Researcher: The starting design is a 70-residue minibinder against a response regulatory domain-containing protein from Cytophagales.

Target: MSSASLKPILVVEDSTEDFTALGRAFRKHALQNPVLRCTDGDQALEYLQGYGRNIKWPAVLPAIILLDLNMPGTDGRAVLDVVKHDDALNTIPIIIFSTSSNSKDIEECYRLGANSYLTKPIDYAAMEEKVRLIVQYWLSAVELPSN

Starting binder: PSENDERAYEQLEAALAEDDPDALITVQDDDGETVRVPAIQLRAHLMGRIVELTYVSGGKMHRITLEPRQ

Predicted starting complex, target first:
Amino acid sequence: MSSASLKPILVVEDSTEDFTALGRAFRKHALQNPVLRCTDGDQALEYLQGYGRNIKWPAVLPAIILLDLNMPGTDGRAVLDVVKHDDALNTIPIIIFSTSSNSKDIEECYRLGANSYLTKPIDYAAMEEKVRLIVQYWLSAVELPSN
Amino acid sequence: PSENDERAYEQLEAALAEDDPDALITVQDDDGETVRVPAIQLRAHLMGRIVELTYVSGGKMHRITLEPRQ
């Protein structure tokens, strides 16, 4: 089995350092899914909704979206809101992965339809553990919609 | 864009012209290793704004960054 037959993980993350740490953790836990990186919310929405240049083939909808809140430009909350109100997209699990542990941010994201909220840890070992939990729960233990 | 990027885009354009999303695109990953990736997995690069893809082939994880076209 190769990545060709698996839905991607969409990672919306503007920090190269944080994305590199995620990539190392994914490799350590034998992730087989393609990982597609968007660096802002507009890129993410453009991919998911098929806007932009002449796109003949529909987007391969991701298995899950890992979404940072703290990005320049379009706010991660706006991405969450758009996706969860689009009938074609609203079944995709959205996991918030943010430096904020503010209770108002957490409550707002769940109100907007986030499926989980994880705070980015400070060190790499804690990051690896968070990624292990995401892989084991969302990509192995649970059943995901086909589309 | 590099010669690797241009060759990848030429192959993607040919796959689009043939309407063949399963066509294998030969690209070099960020470490210079050759990998073959179905065109549909590189679709995001046709949008001109995607930064990178990580693709697993032969048990190895390949990072593929194509510089966007204007």
């Amino acid at each position: 089995m190769s990545s060709a037959s698996l839905k991607p993980i969409l990672v919306v993350e503007d920090s190269t350092e944080d994305f590199t740490a995620l990539g190392r953790a994914f490799r350590k836990h034998a992730l087989q899914n393609p990982v597609l990186r968007c660096t802002d919310g507009d890129q993410a929405l453009e991919y998911l909704q098929g806007y932009g240049r002449n796109i003949k083939w529909p987007a391969v909808l991701p298995a899950i979206i890992l979404l940072d809140l703290n990005m320049p430009g379009t706010d991660g909350r706006a991405v969450l809101d758009v996706v969860k109100h689009d009938d074609a997209l609203n079944t995709i699990p959205i996991i918030i992965f943010s430096t904020s542990s503010n209770s108002k941010d957490i409550e707002e994201c769940y109100r907007l339809g986030a499926n989980s909220y994880l705070t980015k840890p400070i060190d790499y070992a804690a990051m690896e553990e968070k990624v292990r939990l995401i892989v084991q729960y969302w990509l192995s233990a649970v059943e995901l919609p086909s589309n | 864009p590099s010669e690797n990027d241009e060759r990848a885009y030429e192959q993607l354009e040919a796959a689009l012209a043939e309407d063949d999303p399963d066509a294998l695109i030969t690209v070099q990953d960020d470490d210079g290793e050759t990998v073959r990736v179905p065109a549909i997995q590189l679709r995001a690069h046709l949008m001109g704004r995607i930064v990178e893809l990580t693709y697993v082939s032969g048990g190895k994880m390949h990072r593929i960054t194509l510089e966007p076209r204007q």

How does it sit?

Modeller: All structures and outcomes here are computed predictions, so real binding may differ. The binder's first two helices and the loop between them gather around target Trp57. Its third strand pairs with the target's backbone at Val35 and Arg37, while its fourth lays Met61 against target Phe26 and Arg27.

Researcher: Binder Arg49, in a loop, forms salt bridges with target Asp40 and Glu46 and a backbone hydrogen bond to Gln43. Does Arg49Glu favour or disfavour binding?

Modeller: It strongly disfavours predicted binding, and the mutant cannot be placed reliably. In this design, trading the salt bridges for a negative charge beside an acidic patch is probably too costly.

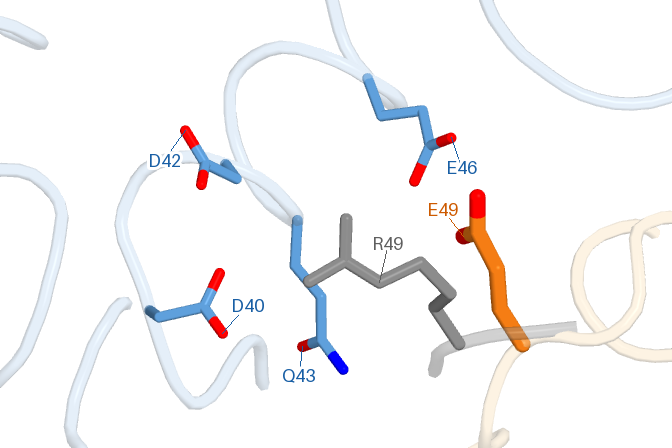
Arg49Glu laid onto the earlier pose near target Asp40, Gln43 and Glu46, with the old side chain gray, the new one orange and target residues blue. Each close-up shows one of several predicted models, with close polar atoms joined by dashes; the text goes by what most predictions agree on, which may be fewer bonds.

Researcher: Leu53, on the binder's third strand, grazes target Pro34 and Val35. Is the binder worse after Leu53Tyr?

Modeller: Yes, it is predicted to bind worse, and its pose is uncertain. A bulky ring may fit poorly beside the paired strands.

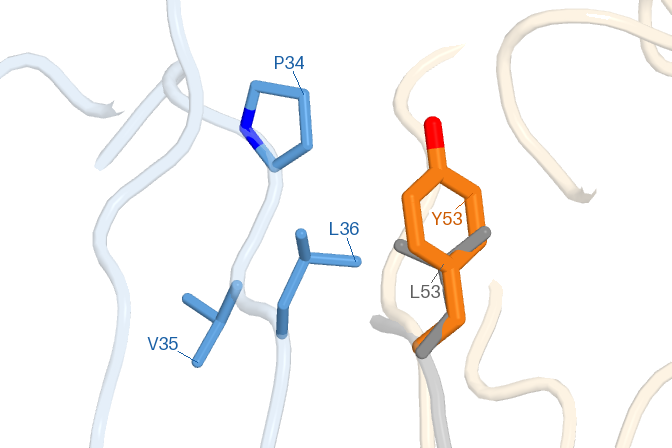
Leu53Tyr beside target Pro34, Val35 and Leu36.

Researcher: Arg43, in the binder's second helix, lies along target Ile55, Trp57, Pro58 and Ala59 and hydrogen bonds to the Trp57 backbone. Does Arg43Val compromise recognition?

Modeller: No, predicted recognition is essentially unaffected. Valine still meets target Ile55 and Trp57, and binder Gln41 gains contacts with target Leu6 and Pro34, which may offset the losses. The start remains the working design.

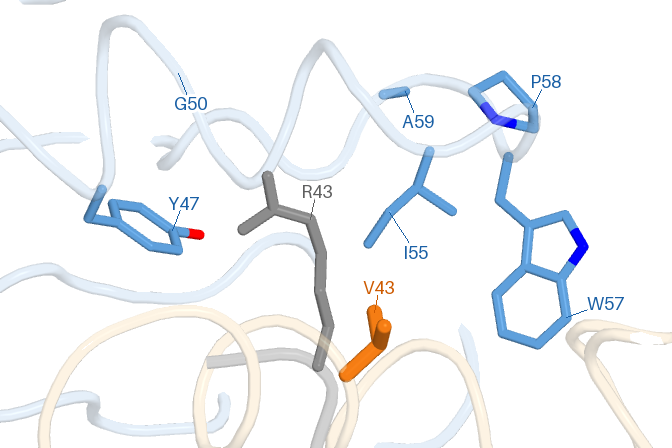
Arg43Val with target Ile55, Trp57, Pro58 and Ala59.

Researcher: Binder Gln41, in the same helix, only brushes target Ser3, Ala4, Leu6 and Pro34, while binder Arg49 holds its salt bridges. Tell me if Gln41Tyr+Arg49Tyr compromises binding.

Modeller: It doesn't; it greatly strengthens predicted binding, and this becomes the working design. Tyr41 hydrogen bonds to the backbone of target Leu6 and rests against Pro8, Pro34 and Val60. Tyr49 lies against target Gln43 and Glu46, without the salt bridges. Filling a nonpolar hollow with the Tyr41 ring is a plausible reason, but the changes come together, so neither earns sole credit.

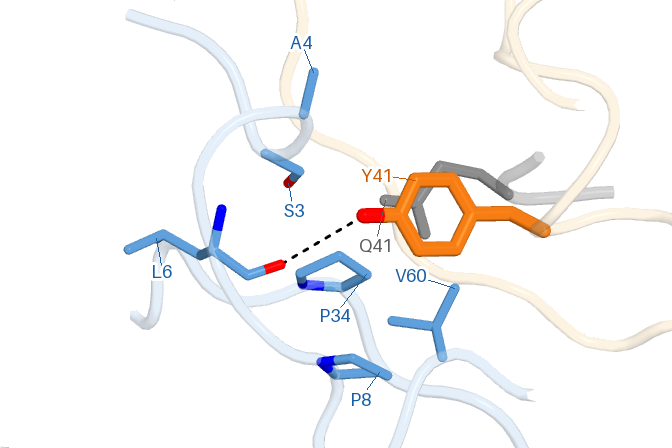
Gln41Tyr among target Leu6, Pro8, Pro34 and Val60.

Researcher: Glu18, in the binder's first helix, has no lasting target contact. Does Glu18Asn retain, exceed or fall short of the working design's binding?

Modeller: It retains the predicted binding and is not kept. Asparagine makes no stable contact either, which probably explains the tolerance.

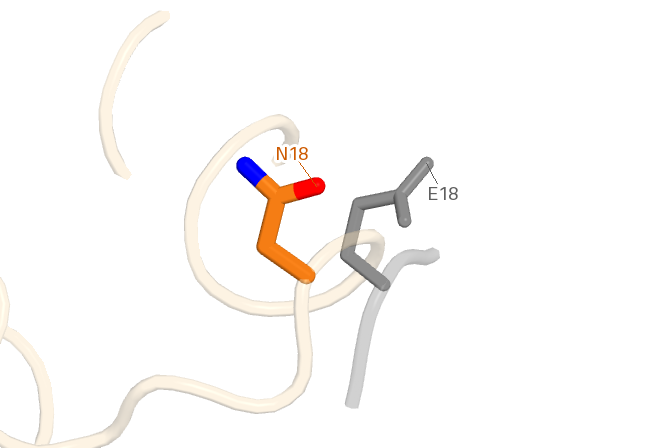
Glu18Asn, with no target residue near enough to draw.

Researcher: Binder Thr54, on the third strand, touches target Val35 and pairs with its backbone. Comment on whether Thr54Leu favours or disfavours binding.

Modeller: It favours predicted binding and joins the working design. Leucine preserves the pairing and also reaches target Phe19, likely covering this hydrophobic patch better than the short, polar threonine.

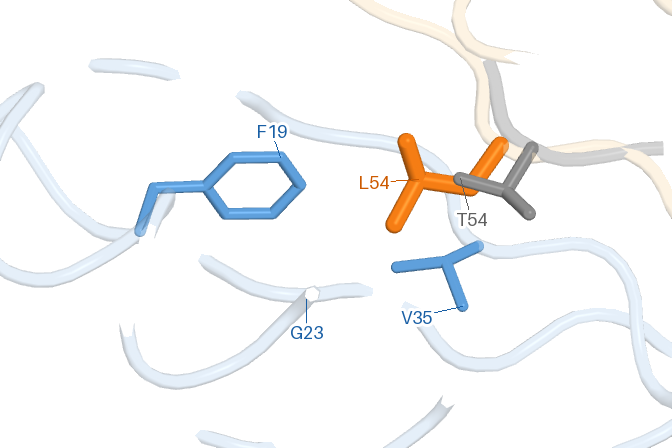
Thr54Leu with target Phe19, Gly23 and Val35.

Researcher: Next door, binder Tyr55 touches target Ser3 and Pro34 and hydrogen bonds to the Ala4 backbone. Is Tyr55Phe a worse binder than the working design?

Modeller: No, it is expected to bind about the same. Phenylalanine contacts the same residues without the hydrogen bond, suggesting that the hydroxyl is dispensable. Tyrosine stays.

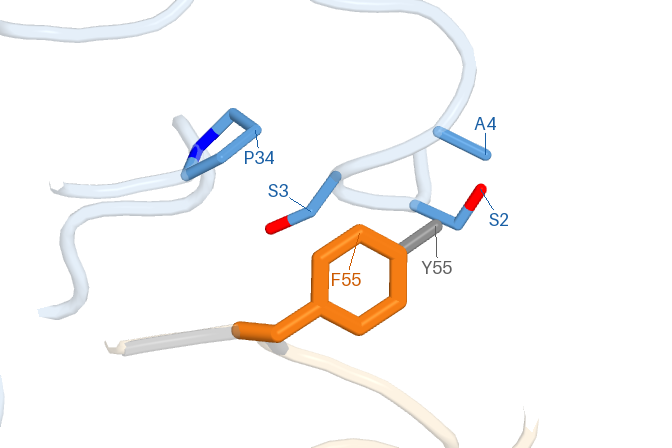
Tyr55Phe near target Ser3, Ala4 and Pro34.

Researcher: Binder Met61 rests on target Phe26, Arg27 and Leu31. Does Met61Lys compromise recognition?

Modeller: Yes, predicted recognition is severely compromised. Lysine keeps only target Arg27, and binder Tyr55 and Val56 lose contacts near the target's N-terminus. The site probably wants a nonpolar side chain, and a positive charge beside an arginine may add to the cost.

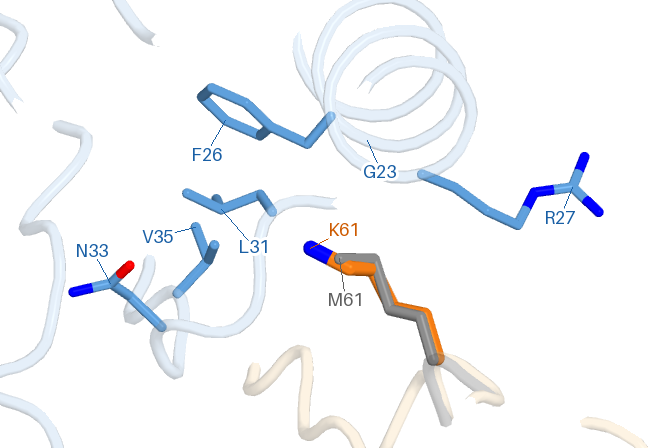
Met61Lys facing target Phe26, Arg27 and Leu31.

Researcher: With Met61 back on that patch, binder Ser57, on the third strand, skims target Ser2. Tell me if Ser57Thr+Met61Trp compromises binding.

Modeller: Yes, modelled binding is compromised. Thr57 has no stable contact, and Trp61 meets the same residues as methionine, but contacts with target Pro8, Lys56 and Trp57 are lost elsewhere. The large ring might shift the binder, though the threonine could also be responsible.

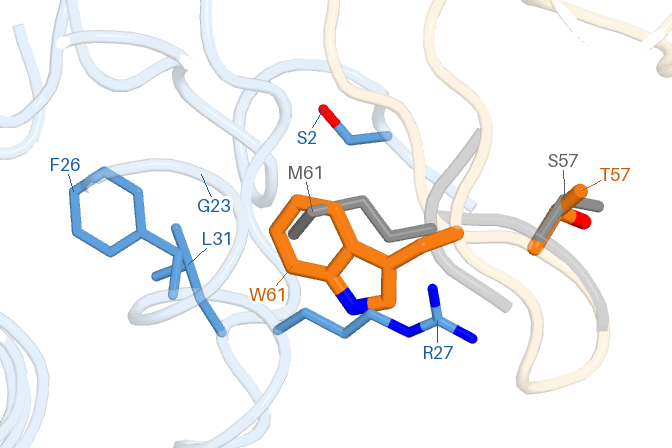
Ser57Thr+Met61Trp with target Ser2, Phe26, Arg27 and Leu31.

Researcher: Binder Tyr49 now leans on target Glu46 and Tyr47. Determine whether Tyr49His retains, exceeds or falls short of the working design's binding.

Modeller: It retains it in the prediction. Histidine touches the same residues, so a smaller ring seems sufficient. The change is not carried forward.

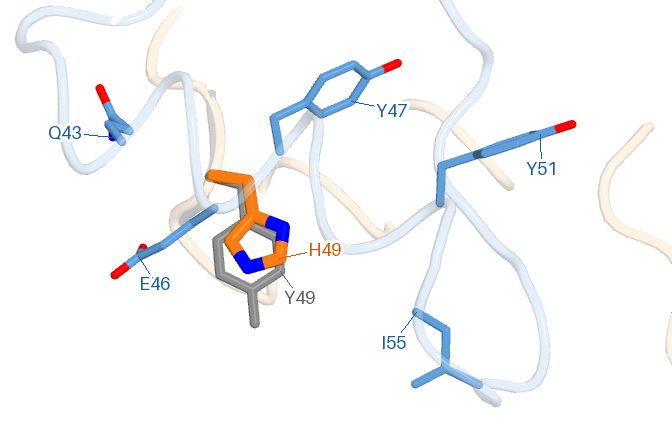
Tyr49His beside target Gln43, Glu46 and Tyr47.

Researcher: Ala15, in the binder's first helix, lightly touches target Trp57. Does Ala15Tyr favour or disfavour binding?

Modeller: It disfavours predicted binding. Tyrosine still only grazes the tryptophan, while binder Leu12 and Ala39 lose touch with it and binder Leu16 loses its backbone hydrogen bond to target Lys56. The extra bulk may push these neighbours away.

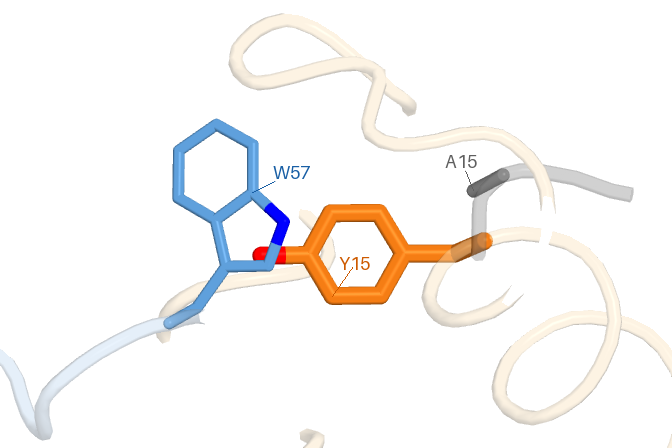
Ala15Tyr next to target Trp57.

Researcher: Binder Ala15 borders that tryptophan, and binder Leu54 covers target Phe19 and Val35. Is the binder worse after Ala15Lys+Leu54Arg?

Modeller: Yes, it is predicted to bind worse. Both new residues keep the old contacts, but binder Ile40 leaves target Trp57, and backbone hydrogen bonds to target Gln43 and Lys56 disappear. Crowding at position 15 or charge on a hydrophobic patch at 54 could be the cause; this mutant cannot separate them.

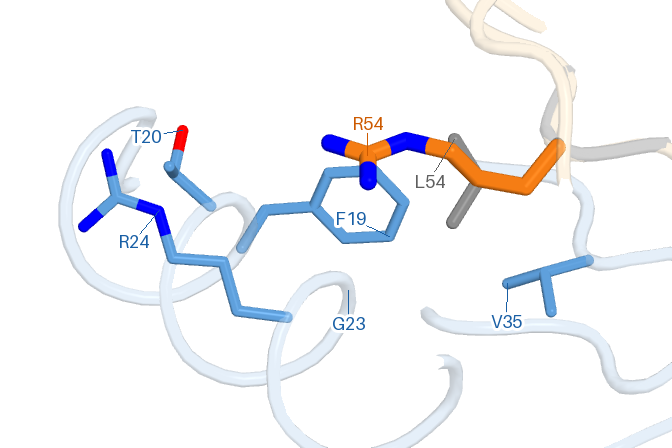
Leu54Arg near target Phe19, Arg24 and Val35.

Researcher: Binder Asp20, in a loop, brushes target Trp57, and binder Ala39, in the second helix, sits against it. Does Asp20Leu+Ala39Ile compromise recognition?

Modeller: Yes, predicted recognition suffers greatly, and there is no dependable pose to read contacts from. Isoleucine may crowd the tryptophan, or losing aspartate may unsettle the loop.

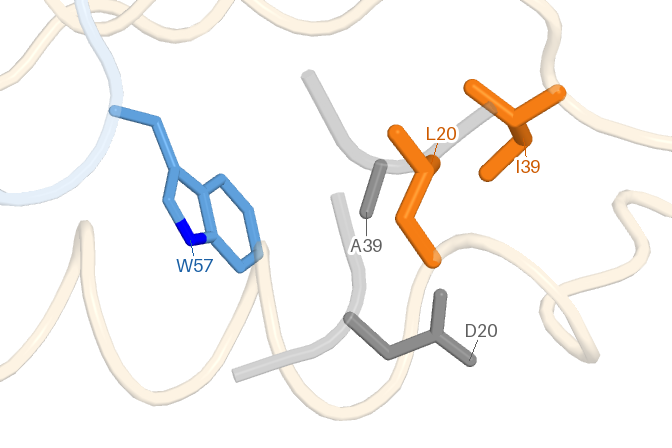
Asp20Leu+Ala39Ile laid onto the earlier pose beside target Trp57.

Researcher: Binder Ile50, in the loop before the third strand, contacts target Leu36 and Tyr47. Tell me if Ile50Lys compromises binding.

Modeller: It doesn't; predicted binding is much stronger, and the working design takes the lysine. Lys50 merely grazes target Gln43, while binder Arg43 gains contact with target Pro58 and Ala59 and a hydrogen bond to the Trp57 backbone. Other contacts are lost, so the size of the gain is not well explained. A positive charge may suit the acidic region around target Asp40 and Glu46, or a polar residue may suit the loop.

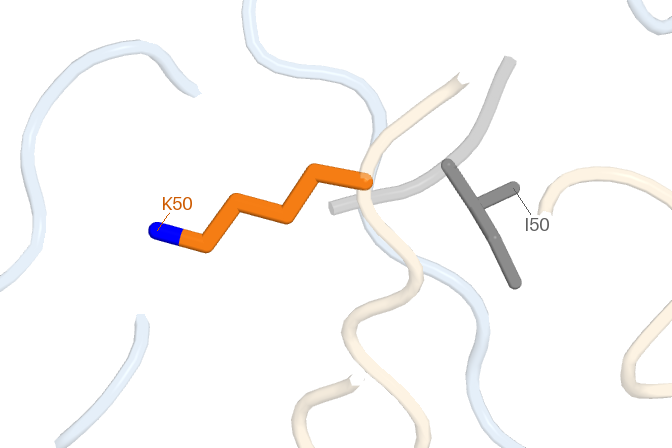
Ile50Lys with the old binder laid onto the new pose and no target residue near enough to draw.

Researcher: Leu46, in the binder's second helix, touches target Trp57. Does Leu46Ser retain, exceed or fall short of the new working design's binding?

Modeller: It retains the predicted binding and is not adopted. Serine gives up the contact, which is probably peripheral when other side chains surround the tryptophan.

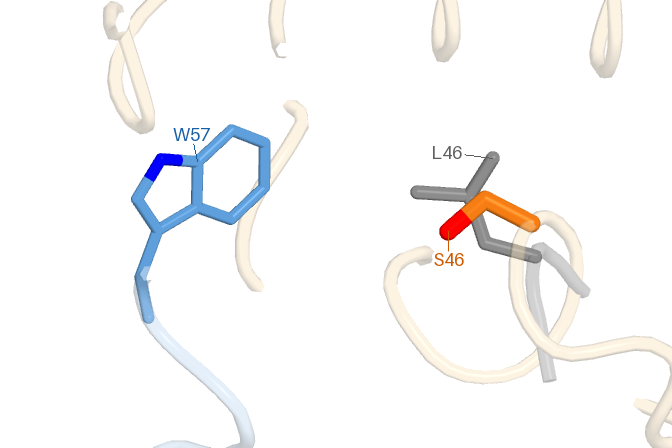
Leu46Ser near target Trp57.

Researcher: Binder Arg43 again spans target Ile55, Trp57, Pro58 and Ala59. Comment on whether Arg43Leu favours or disfavours binding.

Modeller: It does neither in the prediction, so arginine stays. Leucine rests on target Tyr51 and Trp57 without a hydrogen bond. As with valine, nonpolar contact appears to be enough.

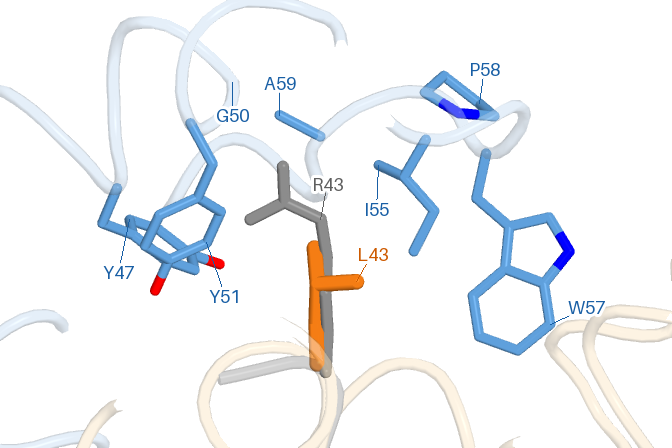
Arg43Leu among target Tyr51, Ile55, Trp57 and Pro58.

Researcher: Binder Tyr49 now touches target Glu46 and hydrogen bonds to it. Is the binder worse after Tyr49Glu?

Modeller: No, it is predicted to bind about the same, although Glu49 sits near the like charge of target Glu46. The cost of glutamate in the starting design therefore seems to depend on context. Here no salt bridge is being removed, and the changes adopted since, including the adjacent binder Lys50, may cushion the repulsion. Tyrosine is kept.

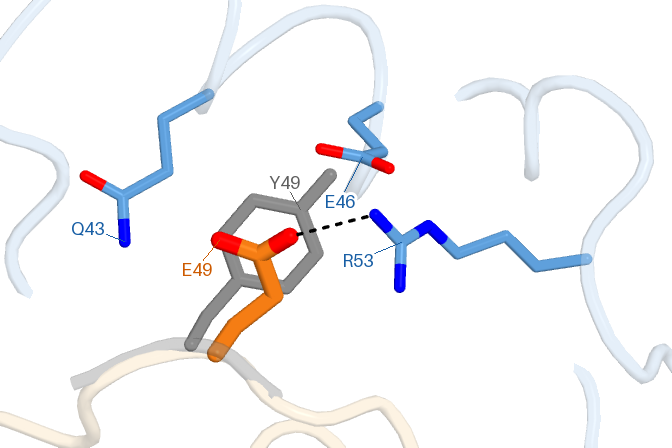
Tyr49Glu with target Gln43, Glu46 and Arg53.

Researcher: Ile40, in the binder's second helix, contacts target Trp57 and Val60. Does Ile40Val compromise recognition?

Modeller: No, modelled recognition is about the same. The shorter valine keeps only target Val60, and the remaining contacts around Trp57 presumably suffice. The working design is unchanged.

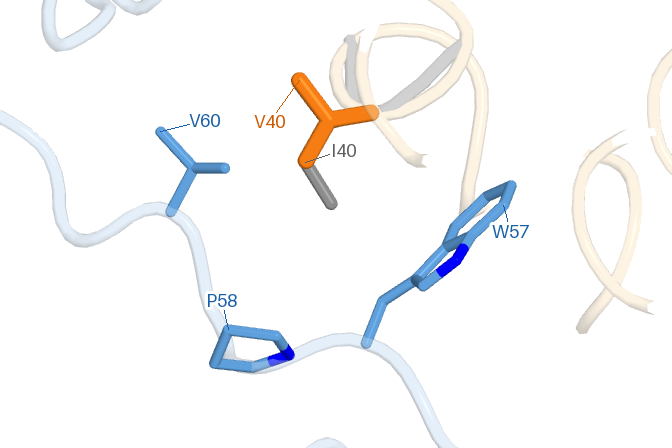
Ile40Val beside target Trp57, Pro58 and Val60.

Researcher: Binder Lys50 makes only glancing contact with target Gln43. Tell me if Lys50Leu compromises binding.

Modeller: Yes, predicted binding is badly compromised. Leucine grazes the same residue, while binder Leu46 loses target Trp57, and binder Glu52 replaces binder Arg63 against target Phe19. The local contacts don't explain it, but isoleucine and leucine both fare far worse than lysine, which points to charge or polarity.

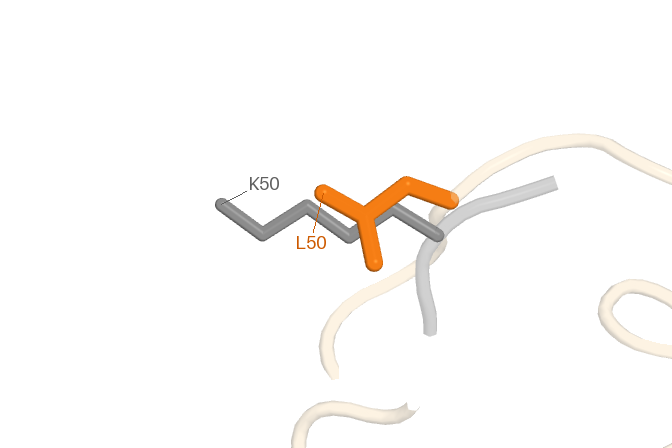
Lys50Leu, with no target residue close enough to show.

Researcher: Which design is best overall?

Modeller: The one carrying Gln41Tyr+Arg49Tyr+Ile50Lys+Thr54Leu. It is predicted to bind far better than the start, with a confidently modelled interface.

Its sequence: PSENDERAYEQLEAALAEDDPDALITVQDDDGETVRVPAIYLRAHLMGYKVELLYVSGGKMHRITLEPRQ

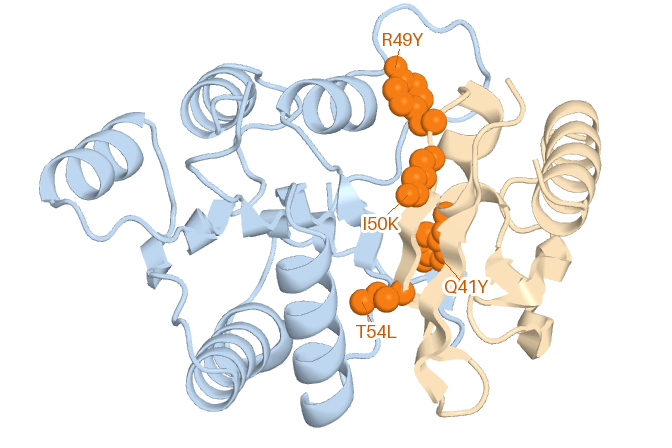
The whole final complex, with the target pale blue, the binder pale orange and the side chains that differ from the start as orange spheres.

Researcher: What does this target want from a binder?

Modeller: The predictions favour a close fit around target Trp57, supplied by binder Ala15, Leu16, Asp19, Pro21, Ala39, Ile40 and Arg43. They also favour a strand paired with target Val35 and Arg37, with a hydrophobic residue such as binder Leu54 reaching target Phe19. Flexible, nonpolar methionine suits binder position 61, against target Phe26, Arg27 and Leu31. Lysine is preferred at binder position 50 despite little direct contact. Tyrosine at 41, by target Leu6 and Pro34, is favoured as part of the pair with tyrosine at 49.

Binder positions 18, 40, 43, 46 and 55 accept the individual changes tried, as does 49 in the improved designs. The predictions argue against isoleucine or leucine at 50, lysine at 61, tyrosine at 15 or 53, and reversing the charge at 49 while it holds salt bridges. Ser57Thr+Met61Trp, Ala15Lys+Leu54Arg and Asp20Leu+Ala39Ile are disfavoured as pairs, with the share of each change unresolved.